The binder covers a mixed surface on an SMI1/KNR4 family protein from Actinomycetes: a largely hydrophobic patch of strands, bordered by part of a helix and by loops rich in acidic and aromatic side chains.

Target sequence: MDTDSTGNPPTTTADRLARIDEVLTLPFPAGEESEDSGARSSGPGHHLLILRASQDFWDDRSPEVVEPAEQEIEVEFSALATALSERWGEPETVDLWPFLDRDDDAGVAPEPIGQLCNLAGSMQVWRVPGGTRWLGLAVGQADPEFPIWLLAGVGESAILPG

Starting minibinder, 82 residues: MREEIRAVYKLMIKLVDSAMRGDMSREEMIELIRELGGEVEDEEAKRFLRMMEEVVETSPPGSAPFDLISLFKKFRRERRRQ

Structure prediction before any mutation:
């Protein structure tokens, strides 16, 4: 399928890289804000993007439906990861699962990690040269019924575990 | 009712998907939430729908899908622990 559900030309890997580059130039706002389209949210110290989404799986979660949709997202993840690695070197893998804590008194994870840990188990992280920012790339899904998403997070290096 | 809770989840997924594509206005989302609210009798379903409506009403344009996902995860966690 070469068109999205709206009939528009498909977004390319180059388009997604350009989108990442654009967001990396944006200052972090003092308060929470988002794009009109809903694809980016931003706030103090962070941006979060949805770069691609599958269909939802409310009606059919069989492997025959889910696996091809997941594979399409994984192919794009790999293309982006390769391109980013060529620019910035090998990524670090950051495990997000430890931030998904069931304790109600737990401190708030610094964003965008707080949002990401609800969606993905891990991310590939590049430290962006020339500054104090990182870019994280992940494949995520809120629950089996939701779309599978290709996610990018931007944050400050000081919040990275490690 | 389990069936009414499932209907709320289905609406949530529809709203997230539509907000991601930009296919539905805030007003349209609220109308759908209220329409289902008039159809359900289960008190937990009604409570969740009120929380969804508040998110849609108060979220900045374009952040609603992320805020709804956060609410969904919180609601699912509450039900599993009870």
């Amino acid at each position: 399928m070469d068109t999205d559900s709206t009939g528009n030309p498909p977004t390319t890997t180059a388009d997604r890289l350009a989108r990442i580059d654009e967001v990396l130039t944006l200052p972090f706002p003092a308060g929470e804000e988002s794009e009109d389209s809903g694809a980016r949210s931003s706030g103090p110290g962070h941006h979060l993007l949805i770069l691609r989404a599958s269909q939802d799986f409310w009606d059919d979660r069989s492997p025959e439906v889910v696996e091809p949709a997941e594979q399409e997202i994984e192919v794009e993840f790999s293309a982006l990861a390769t391109a980013l690695s060529e620019r910035w070197g090998e990524p670090e893998t950051v495990d997000l699962w430890p931030f998904l804590d069931r304790d109600d008194d737990a401190g708030v994870a610094p964003e965008p990690i707080g949002q990401l840990c609800n969606l993905a188990g891990s991310m590939q992280v590049w430290r962006v040269p020339g500054g104090t920012r990182w870019l994280g790339l992940a494949v995520g899904q809120a629950d089996p019924e939701f779309p599978i998403w290709l996610l990018a997070g931007v944050g400050e290096s000081a919040i990275l575990p490690g | 009712m389990r069936e009414e809770i499932r209907a709320v989840y289905k609406l949530m997924i529809k709203l997230v998907d539509s907000a991601m594509r930009g296919d539905m206005s805030r007003e349209e989302m609220i109308e759908l939430i209220r329409e289902l609210g008039g159809e359900v009798e289960d008190e937990e379903a009604k409570r969740f729908l009120r929380m969804m409506e508040e998110v849609v009403e108060t979220s900045p344009p374009g952040s609603a899908p992320f805020d709804l996902i956060s609410l969904f995860k919180k609601f699912r966690r509450e039900r599993r622990r009870q």

All structures and binding changes here are computed predictions, not laboratory observations.

The binder meets this surface with two helices. From helix 1, R6, Y9, K10 and I13 gather around target W58, while V16 and M20 reach target W149. From helix 4, F66 and I69 rest on the strands, and F72, K73 and R76 meet the target loop spanning A142 to F146. Each variant is made from, and compared with, the best design so far, called the reference.

Problem. Does F66W undermine what the reference already does well against the target?

Solution. No, it is predicted to keep pace. Binder F66 lies against target S41, L48 and I50, and the larger tryptophan also reaches L119 and L151. The site appears to have room for an indole, but the added contact brings no clear gain, so F66 stays.

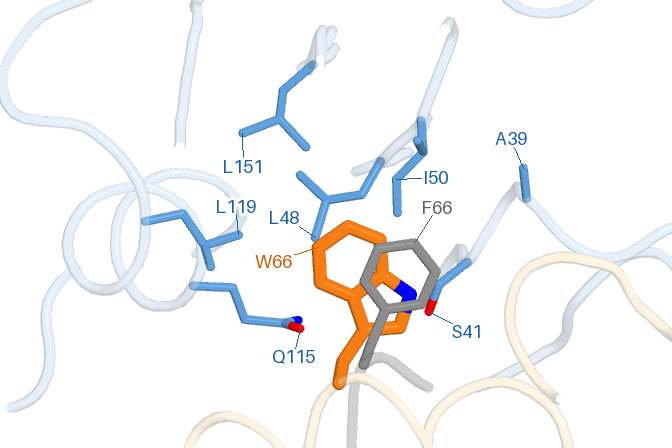
F66W is shown with the old side chain gray, the new one orange, and target residues including S41, L48, I50, L119 and L151 blue. In every panel, a dashed line is a polar contact in that particular model; the text goes by what most predictions agree on, which may be fewer bonds.

Problem. What's the verdict on F72V?

Solution. Unfavourable, with weaker predicted binding. The ring of binder F72 rests against target D143 and F146. The variant cannot be placed reliably on the target, but a short, branched valine plausibly falls short of that loop.

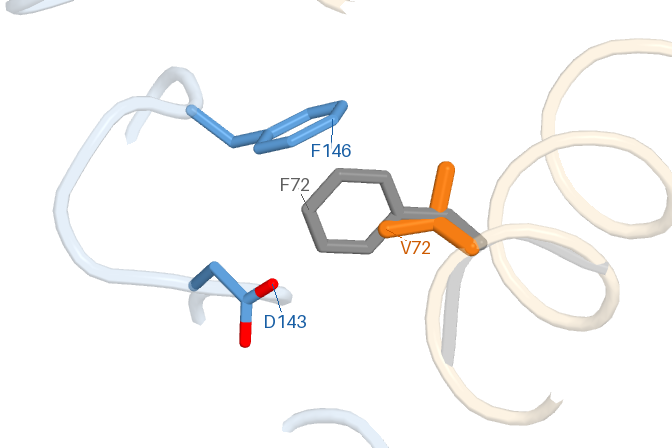
F72V is shown beside target D143 and F146.

Problem. How is the thermodynamic favourability of binding affected by K10R+V16I?

Solution. It is predicted to go down. In the reference, binder K10 leans on target W58, and binder V16 on target F146 and W149. The new contacts are uncertain, and this pairing cannot separate the effects of the two substitutions.

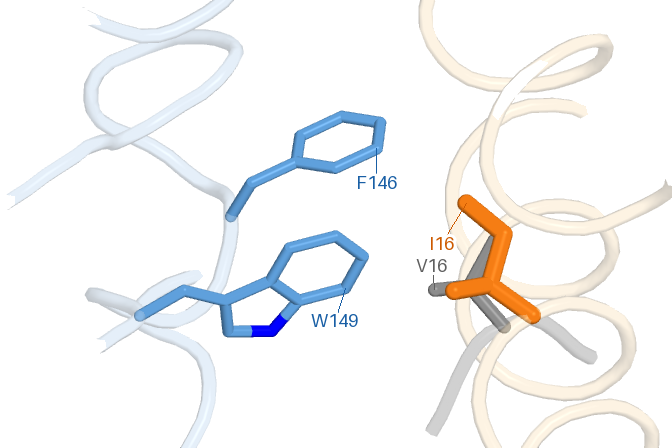
V16I is shown with target F146 and W149.

Problem. Would the binder bind better or worse after V16W?

Solution. Worse, according to the prediction. Binder V16 fits against two target aromatics, F146 and W149. Tryptophan may be too bulky for that space, although there is no dependable structure to confirm a clash.

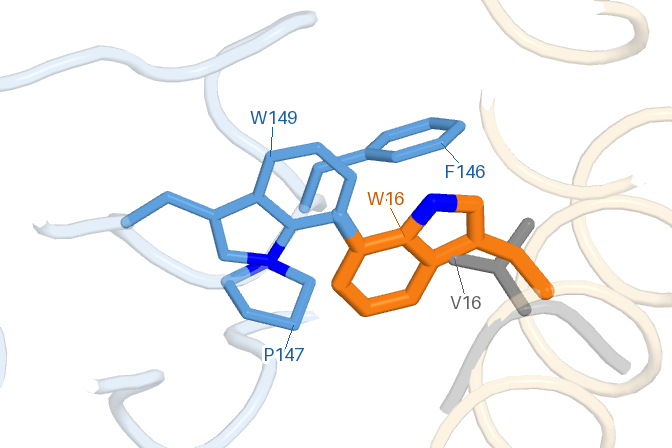
V16W is shown near target F146, P147 and W149.

Problem. True or false: F72M weakens binding to the target.

Solution. True, modelled binding weakens. Where the methionine settles is unclear. It is long and hydrophobic, so the result suggests that target D143 and F146 suit a flat, rigid ring better than a flexible chain.

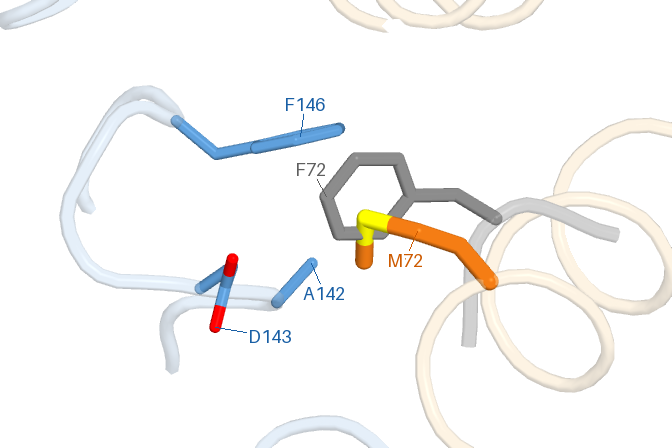
F72M is shown beside target A142, D143 and F146.

Problem. Should the K10Y+I69W variant be considered a downgrade from the reference?

Solution. Yes, a predicted downgrade. Large aromatics replace binder K10, beside target W58, and binder I69, against target A142 and W149. Crowding at position 69 is plausible, but the binding arrangement is unresolved and either substitution could be responsible.

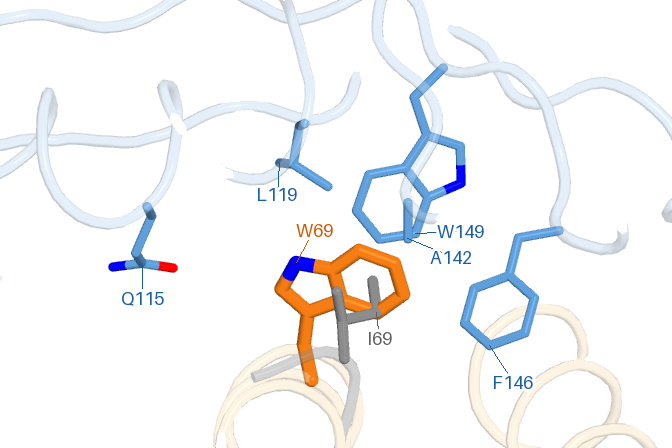
I69W is shown among target Q115, L119, A142, F146 and W149.

Problem. Does K10I+R81E undermine what the reference already does well?

Solution. Yes, it is expected to weaken binding. Binder K10 touches target W58, whereas R81, on helix 4, has no lasting partner. Both substitutions make the binder less positive, which may suit this acidic surface poorly, though no trustworthy complex emerges to check that idea.

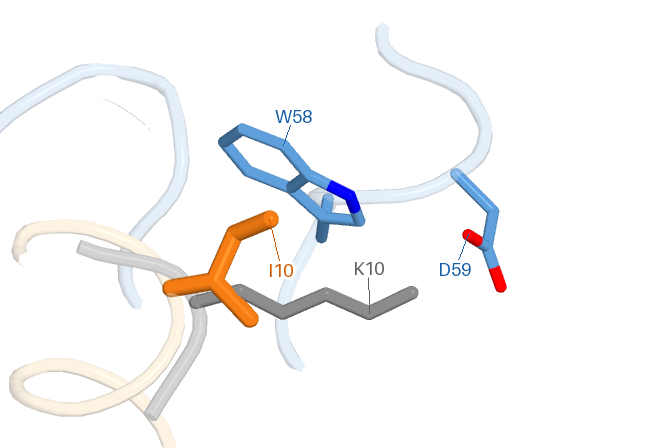
K10I is shown with target W58 and D59.

Problem. What's the verdict on F66N?

Solution. Unfavourable: computed binding is weaker, and the binder's placement becomes uncertain. A small, polar asparagine probably cannot cover the hydrophobic target residues L48 and I50 as phenylalanine and tryptophan both do.

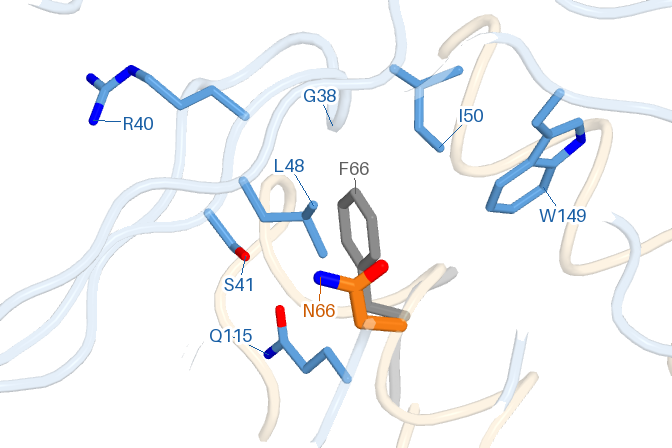
F66N, laid onto the earlier design's pose, is shown near target residues including S41, L48, I50 and W149.

Problem. How does F72A affect the thermodynamic favourability of binding?

Solution. It goes down in the prediction, which yields no settled geometry. Alanine removes the ring that meets target D143 and F146. Together with valine and methionine, it points to that ring as a working part of the interface.

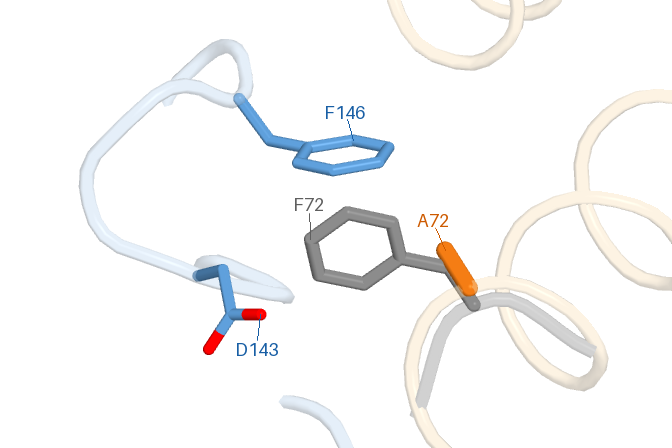
F72A is shown next to target D143 and F146.

Problem. Would the binder bind better or worse after M20L?

Solution. Far better, the prediction says. Like methionine, leucine at this helix 1 position contacts target I50 and W149. Nearby, binder M12 gains a contact with target F146 as binder V16 loses its own. The less flexible leucine may seat the helix differently, but these small shifts do not explain so large a gain. M20L is carried into the new reference.

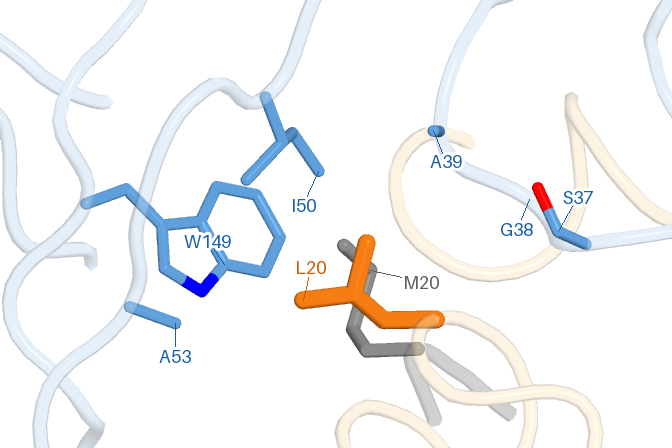
M20L is shown with target residues including G38, I50, A53 and W149.

Problem. True or false: K10R+K74R makes the design a weaker binder.

Solution. False, it is predicted to become stronger. Binder R10 keeps lysine's contact with target W58 and adds a salt bridge to target D59. Position 74, on helix 4, has no steady partner before or after, and binder F66 loses a contact with target Q115. The salt bridge is a plausible cause, though neither substitution is tested alone. Both join the reference, and the result casts suspicion on V16I in the earlier K10R+V16I variant.

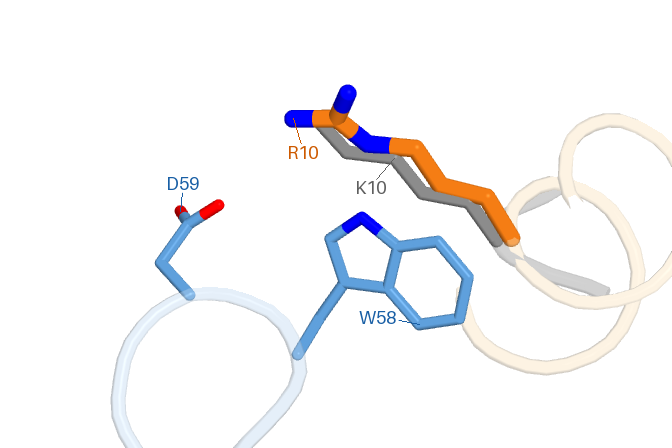
K10R is shown beside target W58 and D59.

Problem. We would like to know whether R10L should count as a downgrade from the reference.

Solution. Yes, a large predicted downgrade, with no reliable bound structure. Leucine might still touch target W58, but it cannot pair with target D59. This single substitution supports the inference that position 10 benefits from a long, positively charged side chain.

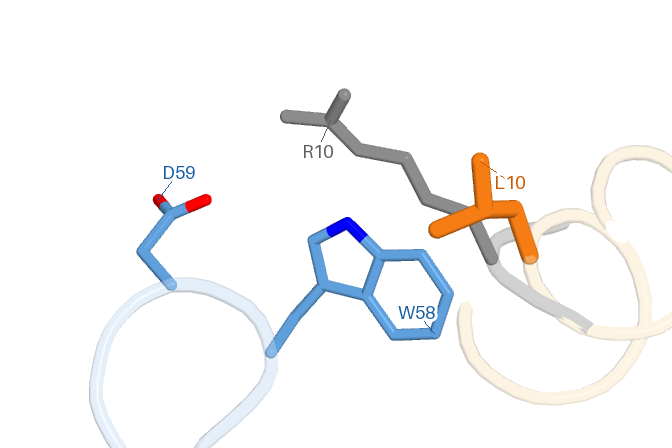
R10L is shown near target W58 and D59.

Problem. Does F72I undermine the reference's hold on the target?

Solution. Yes, predicted binding falls sharply. The new contacts cannot be assigned, but isoleucine is another hydrophobic residue that fails to stand in for the ring against target D143 and F146. Aromatic shape seems to matter here.

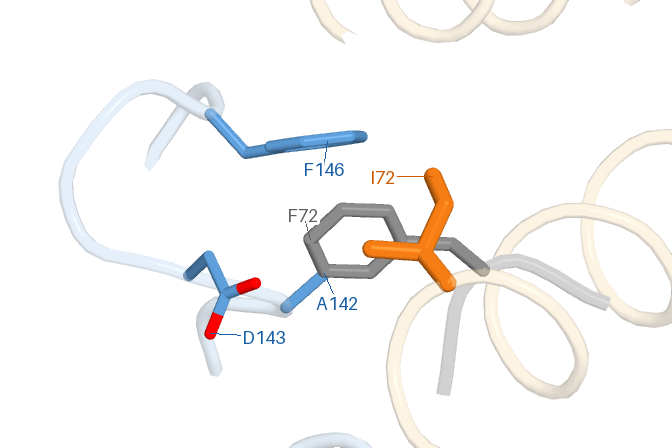
F72I is shown with target A142, D143 and F146.

Problem. What's the verdict on S63H?

Solution. Unfavourable, with weaker binding expected. Binder S63, near the start of helix 4, only grazes target E32, S34 and S41. Histidine presses against E32 and S41 and forms hydrogen bonds to S41 and the backbone of target E33. These added contacts do not explain the loss; perhaps fitting and desolvating the ring costs more than they return.

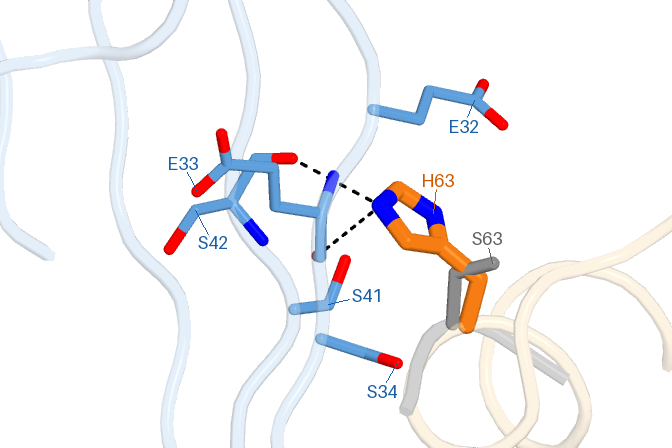
S63H is shown among target E32, E33, S34, S41 and S42.

Problem. How is the thermodynamic favourability of binding affected by L20R?

Solution. It is predicted to rise greatly. In the current reference, binder L20 steadily touches only target I50. Arginine lies along target I50, A53 and W149, and its backbone forms a hydrogen bond with the backbone of target G38. Binder F66 also regains target Q115. No salt bridge appears, so the benefit may come from arginine's long reach across the strands and a better seating against the G38 loop. L20R enters the reference.

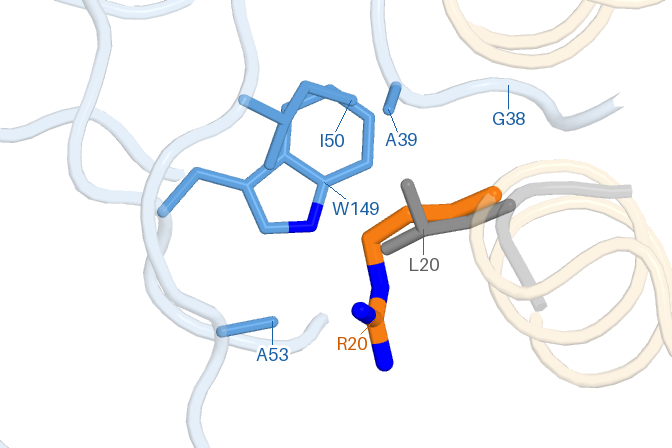
L20R is shown with target G38, A39, I50, A53 and W149.

Problem. Would the binder bind better or worse after F66L+S70N?

Solution. Much worse, as modelled. Binder F66 by now touches target S41, L48, I50, Q115, L119, W149 and L151, while S70, a turn along helix 4, merely brushes target N118. Losing so well surrounded a ring is the likelier cause, but the substitutions come together and the variant's position on the target is uncertain.

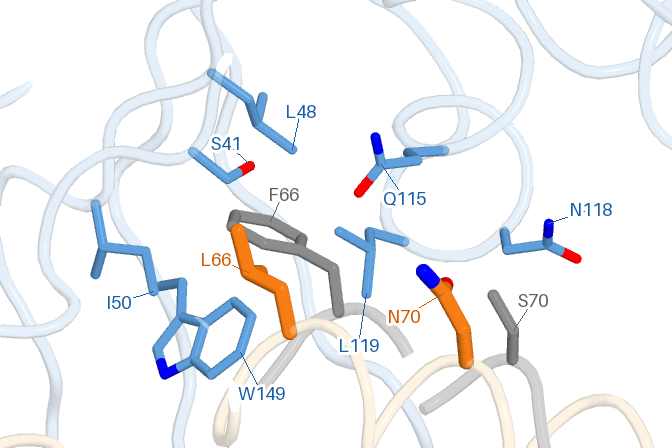
F66L+S70N is shown among target residues including L48, I50, N118, L119 and W149.

Problem. True or false: P60L weakens binding to the target.

Solution. False; predicted binding barely shifts. P60, in a binder loop, skims target E32 and S34. Leucine makes fuller contact with target E32 and E33, and binder P61 picks up target D36. Nonpolar contact with this acidic loop probably offers little reward, and the reference keeps P60.

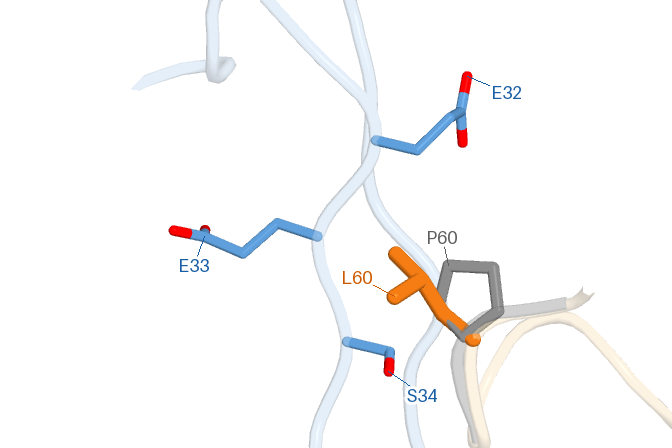
P60L is shown beside target E32, E33 and S34.

Problem. Should the S63D variant be considered a downgrade from the reference?

Solution. No, the prediction is essentially a lateral move. In this reference, binder S63 forms a hydrogen bond to target S41. Aspartate preserves it while bringing a negative charge close to target E32. Any repulsion appears small or offset, and S63 stays.

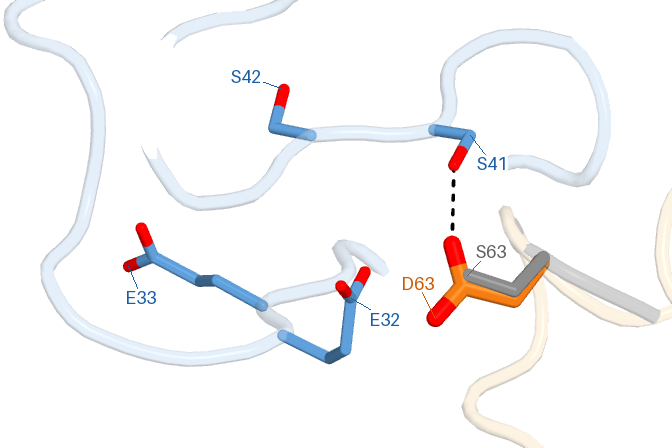
S63D is shown near target E32, E33, S41 and S42.

The best design overall carries K10R+M20R+K74R, with position 20 reached by way of leucine. It is predicted to bind far better than the starting design, and its interface is modelled with confidence.

Final sequence: MREEIRAVYRLMIKLVDSARRGDMSREEMIELIRELGGEVEDEEAKRFLRMMEEVVETSPPGSAPFDLISLFKRFRRERRRQ

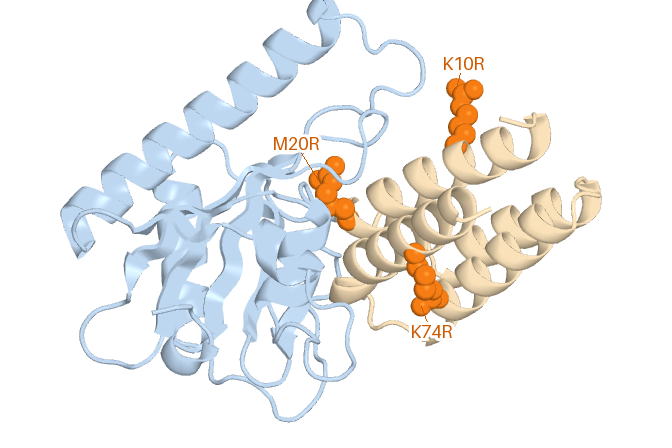
The final complex is shown with the target pale blue, the binder pale orange, and the side chains that differ from the start as orange spheres.

Against this target, the predictions favour two aromatic anchors on binder helix 4. Position 66 covers the hydrophobic patch around target L48 and I50, where phenylalanine and tryptophan serve about equally. Position 72, against target D143 and F146, prefers phenylalanine to every replacement tried. Around these anchors, binder I69 adds hydrophobic contact, K73 forms a hydrogen bond to the backbone of target A142, and R76 pairs with target D143, though none of these three is tested alone.

On helix 1, the predictions favour arginine at position 10, where it can lie on target W58 and reach D59, and at position 20, where it spans target I50, A53 and W149. Between them, binder M12, I13 and a compact V16 supply nonpolar surface for the target's aromatics.

The predictions argue against removing either anchor ring, putting tryptophan at position 16 or histidine at position 63, and giving up the positive charge at position 10. Extra contact with the acidic rim around target E32 brings no predicted gain in the variants tried, so a larger interface is not in itself a reason to expect tighter binding.